User: The target is polyphosphate glucokinase from Actinomycetota.

Target sequence: MLNDADAAGVAEVAFGAARGVKGTVIVLTLGTGIGSAVFTDGHLLTNTELGHLELDGHEAEKRASTKAKDDHELSWSHWARRVQKYLHHLEMLFSPELFVLGGGVSRKAEKFLPLIEGVRAEIVPAQLQNNAGIVGAGMAAAAAADDAG

Starting nanobody sequence: QVQLQESGGGLVQAGGSLRLSCAASGRTSSIYLTGWYRQAPGKEREFVATITRYGYTIYADSVKGRFTISRDNAKNTVYLQMNSLKPEDTAVYYCAANLRRPSPSEYRSPESYNYWGQGTQVTVSS

All structures and outcomes here are computed predictions, not experimental measurements.

Does S103T reduce predicted binding to the target?

Advisor: No, it increases it. In the binder's CDR3, Ser103 hydrogen-bonds to the backbone of target Ile116, Gly118 and Val119 and rests against Glu117. Threonine lacks those bonds in this model but lies against target Glu117, Val119 and Arg120, so its extra methyl group may improve the fit to this loop. S103T is carried forward.

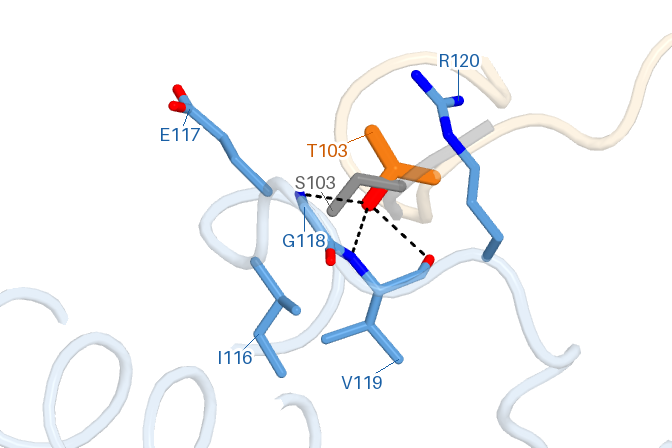
S103T beside target residues Ile116 to Arg120, with the old side chain gray, the new one orange and the target's residues blue. Only one of the repeated predictions is pictured each time, with dashes for its possible hydrogen bonds; the description keeps to bonds found in a majority of the models.

User: Any predicted binding penalty from I58L, P102I and S109R together?

Advisor: None; they are a bonus. In CDR2, Leu58 meets target Pro114, where isoleucine has no lasting contact. In CDR3, position 102 only grazes target Val119 and Arg120 either way, and neither residue at 109 engages the target. Binder Thr103 gains a hydrogen bond to the Ile116 backbone, while target Arg120 loses its hydrogen bond with binder Arg101 and salt bridge with binder Glu106. The new nonpolar contact may help, but no substitution can be credited alone. All three are kept.

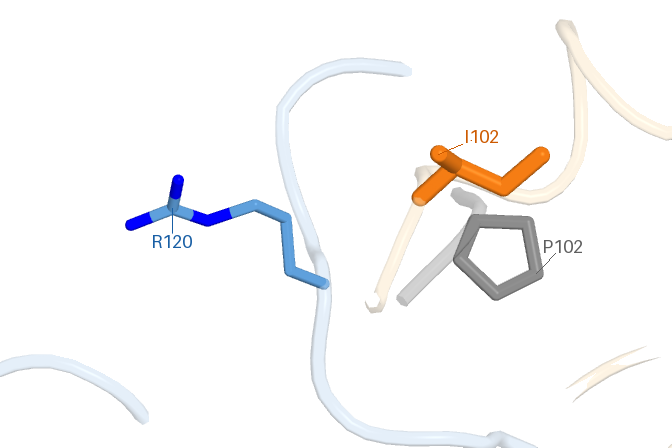
P102I beside target Arg120.

User: How is predicted binding affected by Y56F?

Advisor: It isn't, really. Tyr56 in CDR2 lies against target Leu113, Val124 and Pro125, and phenylalanine covers a similar patch of Ala109, Leu113 and Pro125. On this nonpolar surface the hydroxyl appears dispensable. The design keeps Tyr56.

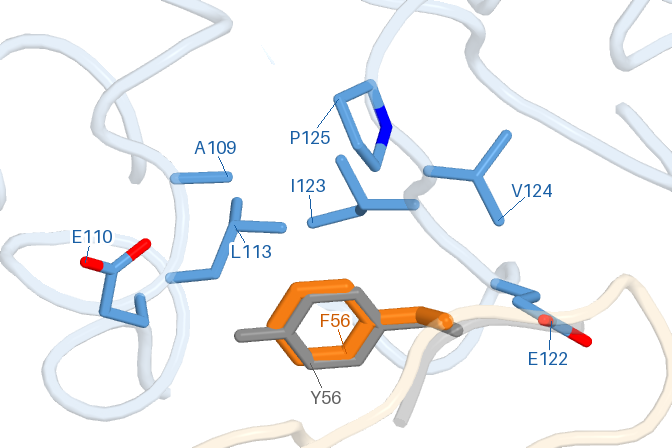
Y56F among target Ala109, Leu113, Val124 and Pro125.

User: Could T52R, L58M and T103Y give the binder a tighter hold?

Advisor: No, the predicted hold is far looser. In CDR2, Arg52 trades threonine's hydrogen bond to target Glu122 for one to the Arg120 backbone, and Met58 loses the contact with target Pro114. Tyr103 lies along target Gly118 to Arg120 without threonine's hydrogen bonds. Binder Gly55 and Tyr56 gain backbone hydrogen bonds to Glu122, while binder Pro104 and Ser105 lose contacts with target Ile116. The interface seems to shift, but this variant cannot show which substitution is responsible. None is kept.

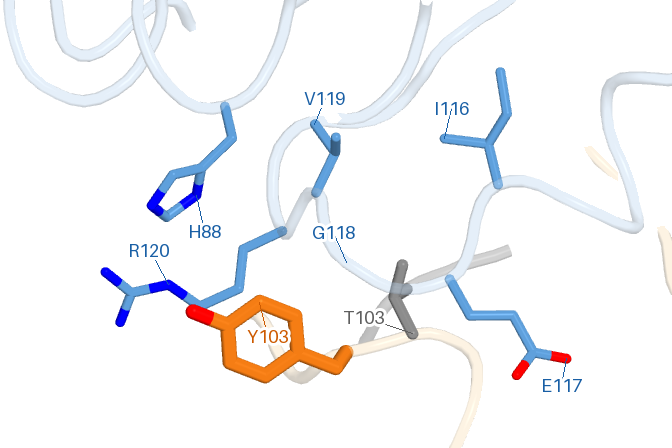
T103Y beside target residues Ile116 to Arg120.

User: Is the binder worse after P104E than the best design so far?

Advisor: Yes, it is predicted to bind far worse. Pro104 in CDR3 nestles against target Ile116 and Ile123. The variant cannot be placed reliably on the target, so its contacts are unknown. Plausibly, a charge is unwelcome among these hydrophobic side chains, and the loop may also miss proline's rigidity. Pro104 stays.

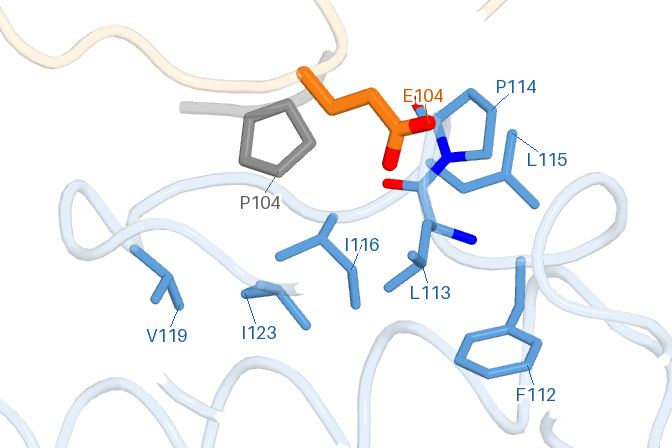
P104E laid onto the earlier design's pose, near target Leu113, Ile116 and Ile123.

User: Is the variant with Y54V, Y56D and S105G better, worse or the same for binding?

Advisor: Far worse than the best design so far, by prediction. Tyr54 in CDR2 ordinarily touches target Val21, Glu97, Leu98 and Glu122, hydrogen-bonding to both glutamates. Binder Tyr56 covers the nonpolar patch around target Leu113, and Ser105 in CDR3 bonds to the target's Ile116 backbone. No trustworthy arrangement emerges for the variant. Removing both rings, putting a charge by that patch and loosening CDR3 could each contribute. All three substitutions are dropped.

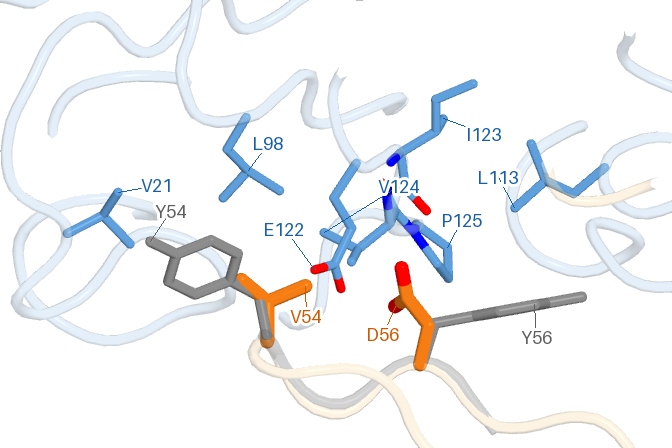
Y54V and Y56D laid onto the earlier design's pose, near target Val21, Leu98, Leu113, Glu122 and Pro125.

User: Does T103G reduce binding to the target?

Advisor: Yes, it greatly reduces predicted binding. In the best design so far, Thr103 hydrogen-bonds to the backbone of target Ile116, Gly118 and Val119 and rests on Glu117. Glycine merely brushes Val119. Having no side chain, it probably leaves this target loop unsupported and makes CDR3 more flexible. Thr103 stays.

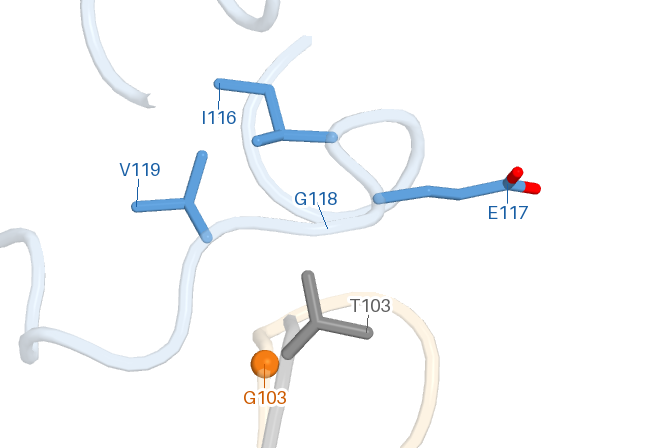
T103G beside target residues Ile116 to Val119.

User: Any binding penalty from R101H?

Advisor: Yes, a large predicted penalty. Arg101 in CDR3 forms a salt bridge with target Glu97 and leans on target Arg120. Histidine keeps only the Arg120 contact, and binder Thr103 loses its bonds to target Gly118 and Val119. Shorter and mostly uncharged, histidine seems unable to replace a charge pair that may also steady the loop. Arg101 stays.

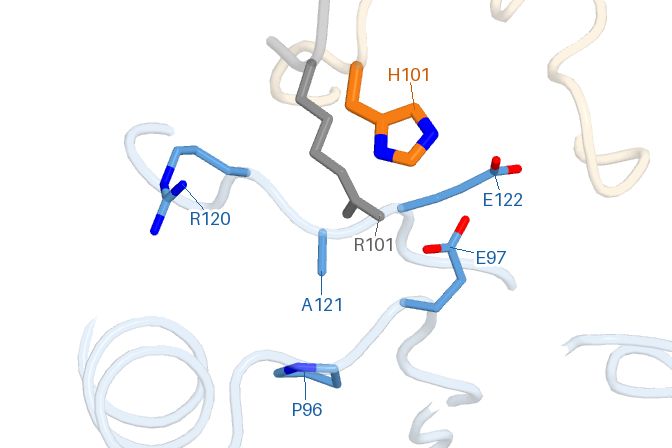
R101H near target Glu97 and Arg120.

User: How is binding affected by Y32R?

Advisor: Positively, in the prediction. Tyr32 in CDR1 makes no consistent contact, whereas arginine forms a salt bridge with target Glu97. Its long, positive side chain likely helps by engaging that acid without sacrificing an existing contact. Y32R joins the best design so far.

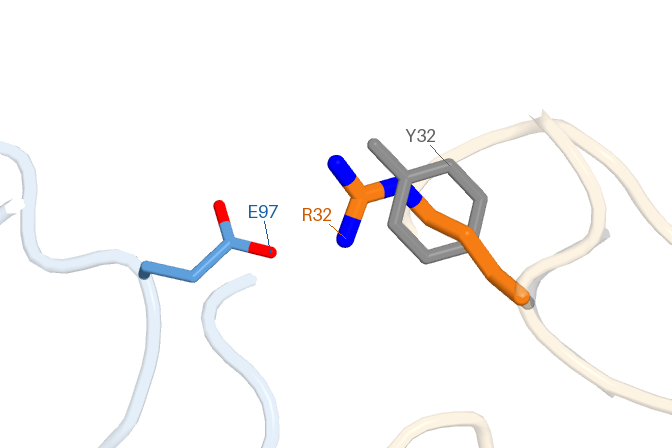
Y32R beside target Glu97.

User: With Arg32 in place, could T103G give a tighter hold?

Advisor: No, the modelled hold is looser. Gly103 makes a backbone-to-backbone hydrogen bond with target Val119 but gives up threonine's contacts with Ile116, Glu117 and Gly118. Binder Pro104 moves from target Ile116 to Leu113 and Ile123, binder Tyr56 gains target Val124, and binder Leu58 leaves target Pro114. The penalty is milder than before, yet again suggests that this position needs a side chain. Thr103 stays.

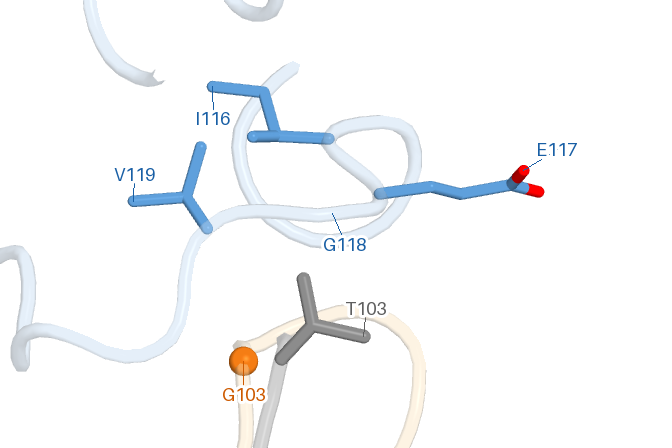
T103G in the Arg32 design, beside target residues Ile116 to Val119.

User: Is the binder worse after T103S than the best design so far?

Advisor: No, it is predicted to bind about the same. Serine retains the contact with target Glu117 and the bonds to Gly118 and Val119, though not to Ile116, and binder Pro104 gains target Ile123. Threonine's earlier advantage over serine thus seems to depend on the surrounding design. Thr103 is retained.

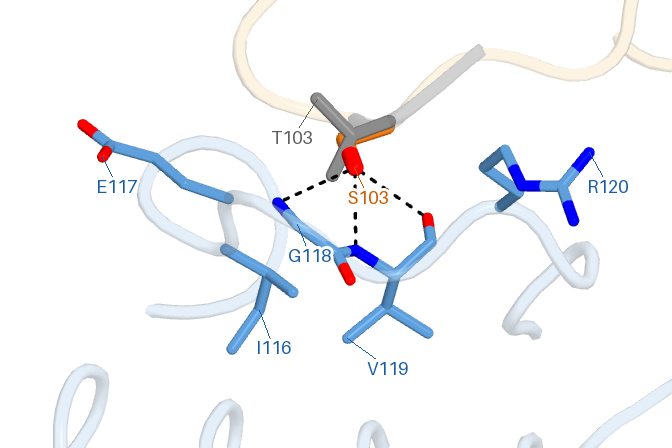
T103S beside target residues Ile116 to Arg120.

User: Is the variant with Y54A, T103A and P104S better, worse or the same?

Advisor: Its computed binding is far worse. Ala54 keeps the backbone bond to target Glu122 and touches Leu98 and Val124, but loses Val21 and Glu97. Ala103 touches target Glu117 without hydrogen-bonding, and Ser104 exchanges proline's Ile116 contact for packing and a hydrogen bond with target Leu113. Binder Arg53 also loses its salt bridge to Glu97 and backbone bond to Glu122, and binder Leu58 leaves Pro114. The smaller side chains probably fill the interface less well, though their effects cannot be separated. None is kept.

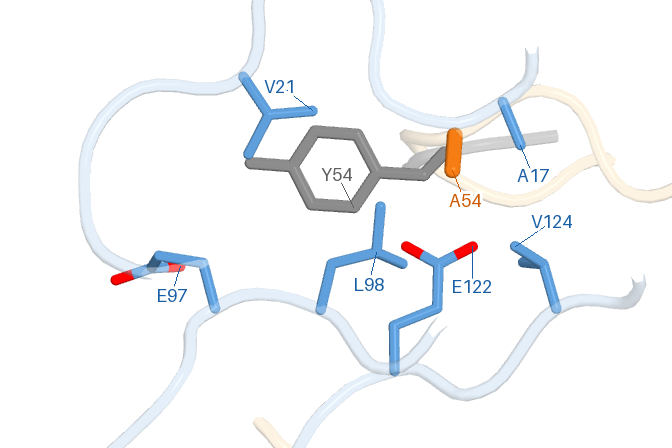
Y54A among target Val21, Glu97, Leu98, Glu122 and Val124.

User: Does Y56W reduce binding to the target?

Advisor: No, predicted binding holds. Tyr56 here touches target Leu113 and Pro125, and tryptophan extends that to Pro114 and Val124. The wider coverage brings no clear gain, suggesting that any of the aromatic rings tried is enough for this patch. Tyr56 stays.

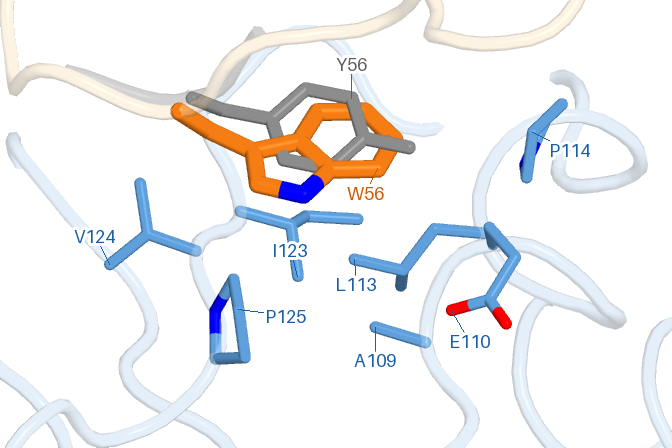
Y56W among target Leu113, Pro114, Val124 and Pro125.

User: Any binding penalty from T52R alone?

Advisor: Yes, a large penalty is predicted. Thr52 sits against target Glu122 and hydrogen-bonds to it. Arginine makes a salt bridge there instead, and binder Arg101 gains a backbone bond to target Arg120. These favorable-looking contacts do not explain the loss; arginine may be too bulky for a site that suits threonine. Thr52 stays.

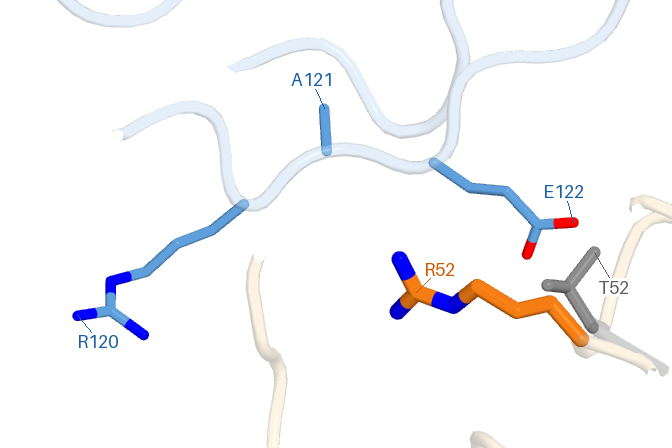
T52R beside target Arg120, Ala121 and Glu122.

User: How is predicted binding affected by T103Y alone?

Advisor: It hardly changes. Tyrosine gives up threonine's hydrogen bonds but lies along target Glu117 to Arg120. Binder Tyr56 also gains target Val124, and binder Arg101 a backbone bond to Arg120. Broader packing may offset the lost bonds, something glycine cannot offer. Together with the result for T52R alone, this points to Arg52 as the likelier problem in the earlier variant containing both, although that design lacks Arg32. Thr103 stays.

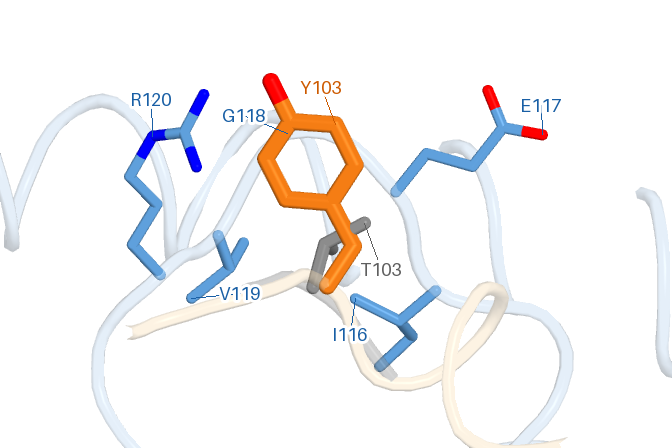
T103Y in the Arg32 design, beside target residues Ile116 to Arg120.

User: Could Y107L give the binder a tighter hold?

Advisor: No, a looser hold is expected. Tyr107 in CDR3 only skims target Glu122, and leucine makes no stable contact. Binder Leu58 loses target Pro114, while binder Pro104 gains target Ile123. So little direct contact hardly explains the result, but the ring may help shape CDR3. Tyr107 stays.

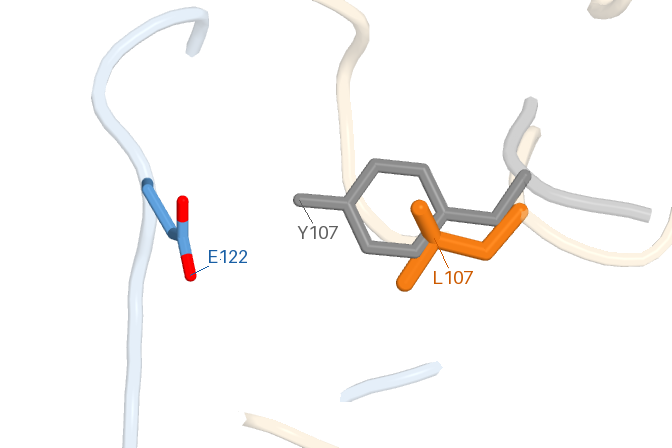
Y107L near target Glu122.

User: Which design is best overall?

Advisor: The one carrying Y32R, I58L, P102I, S103T and S109R. It is predicted to bind far better than the start, with a confidently modelled interface.

Final sequence: QVQLQESGGGLVQAGGSLRLSCAASGRTSSIRLTGWYRQAPGKEREFVATITRYGYTLYADSVKGRFTISRDNAKNTVYLQMNSLKPEDTAVYYCAANLRRITPSEYRRPESYNYWGQGTQVTVSS

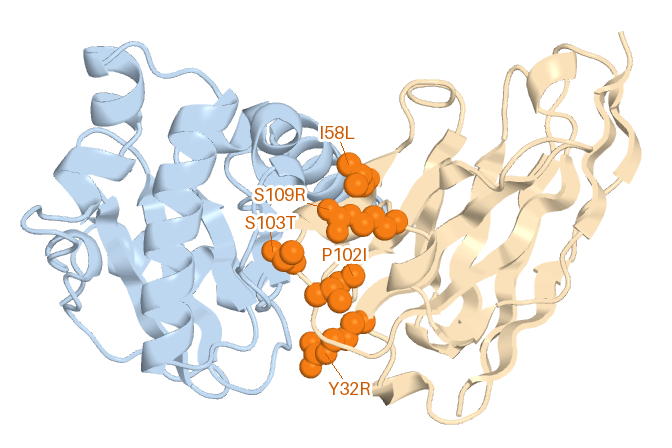
The whole final complex, with the target pale blue, the binder pale orange and the side chains that differ from the start as orange spheres.

User: What does this target want from a binder?

Advisor: The predictions favor positive charge around target Glu97, supplied by binder Arg32, Arg53 and Arg101. In CDR2 they favor a small, polar Thr52 against target Glu122, Tyr54 spanning target Val21, Glu97, Leu98 and Glu122, and an aromatic ring at 56 over target Leu113 and Pro125. Binder Leu58 adds a nonpolar contact with target Pro114, though neither it nor Tyr54 is varied alone.

In CDR3, position 103 needs a side chain that engages the target loop around Glu117: threonine, serine and tyrosine all serve in the final setting. Beside it, binder Pro104 packs against target Ile116, and binder Ser105 bonds to that residue's backbone.

The predictions disfavor arginine at binder position 52, histidine at 101, glycine at 103, glutamate at 104 and leucine at 107, as well as shrinking several interface side chains at once. A new salt bridge is favored from position 32 but not from 52, so complementary charge alone is not enough.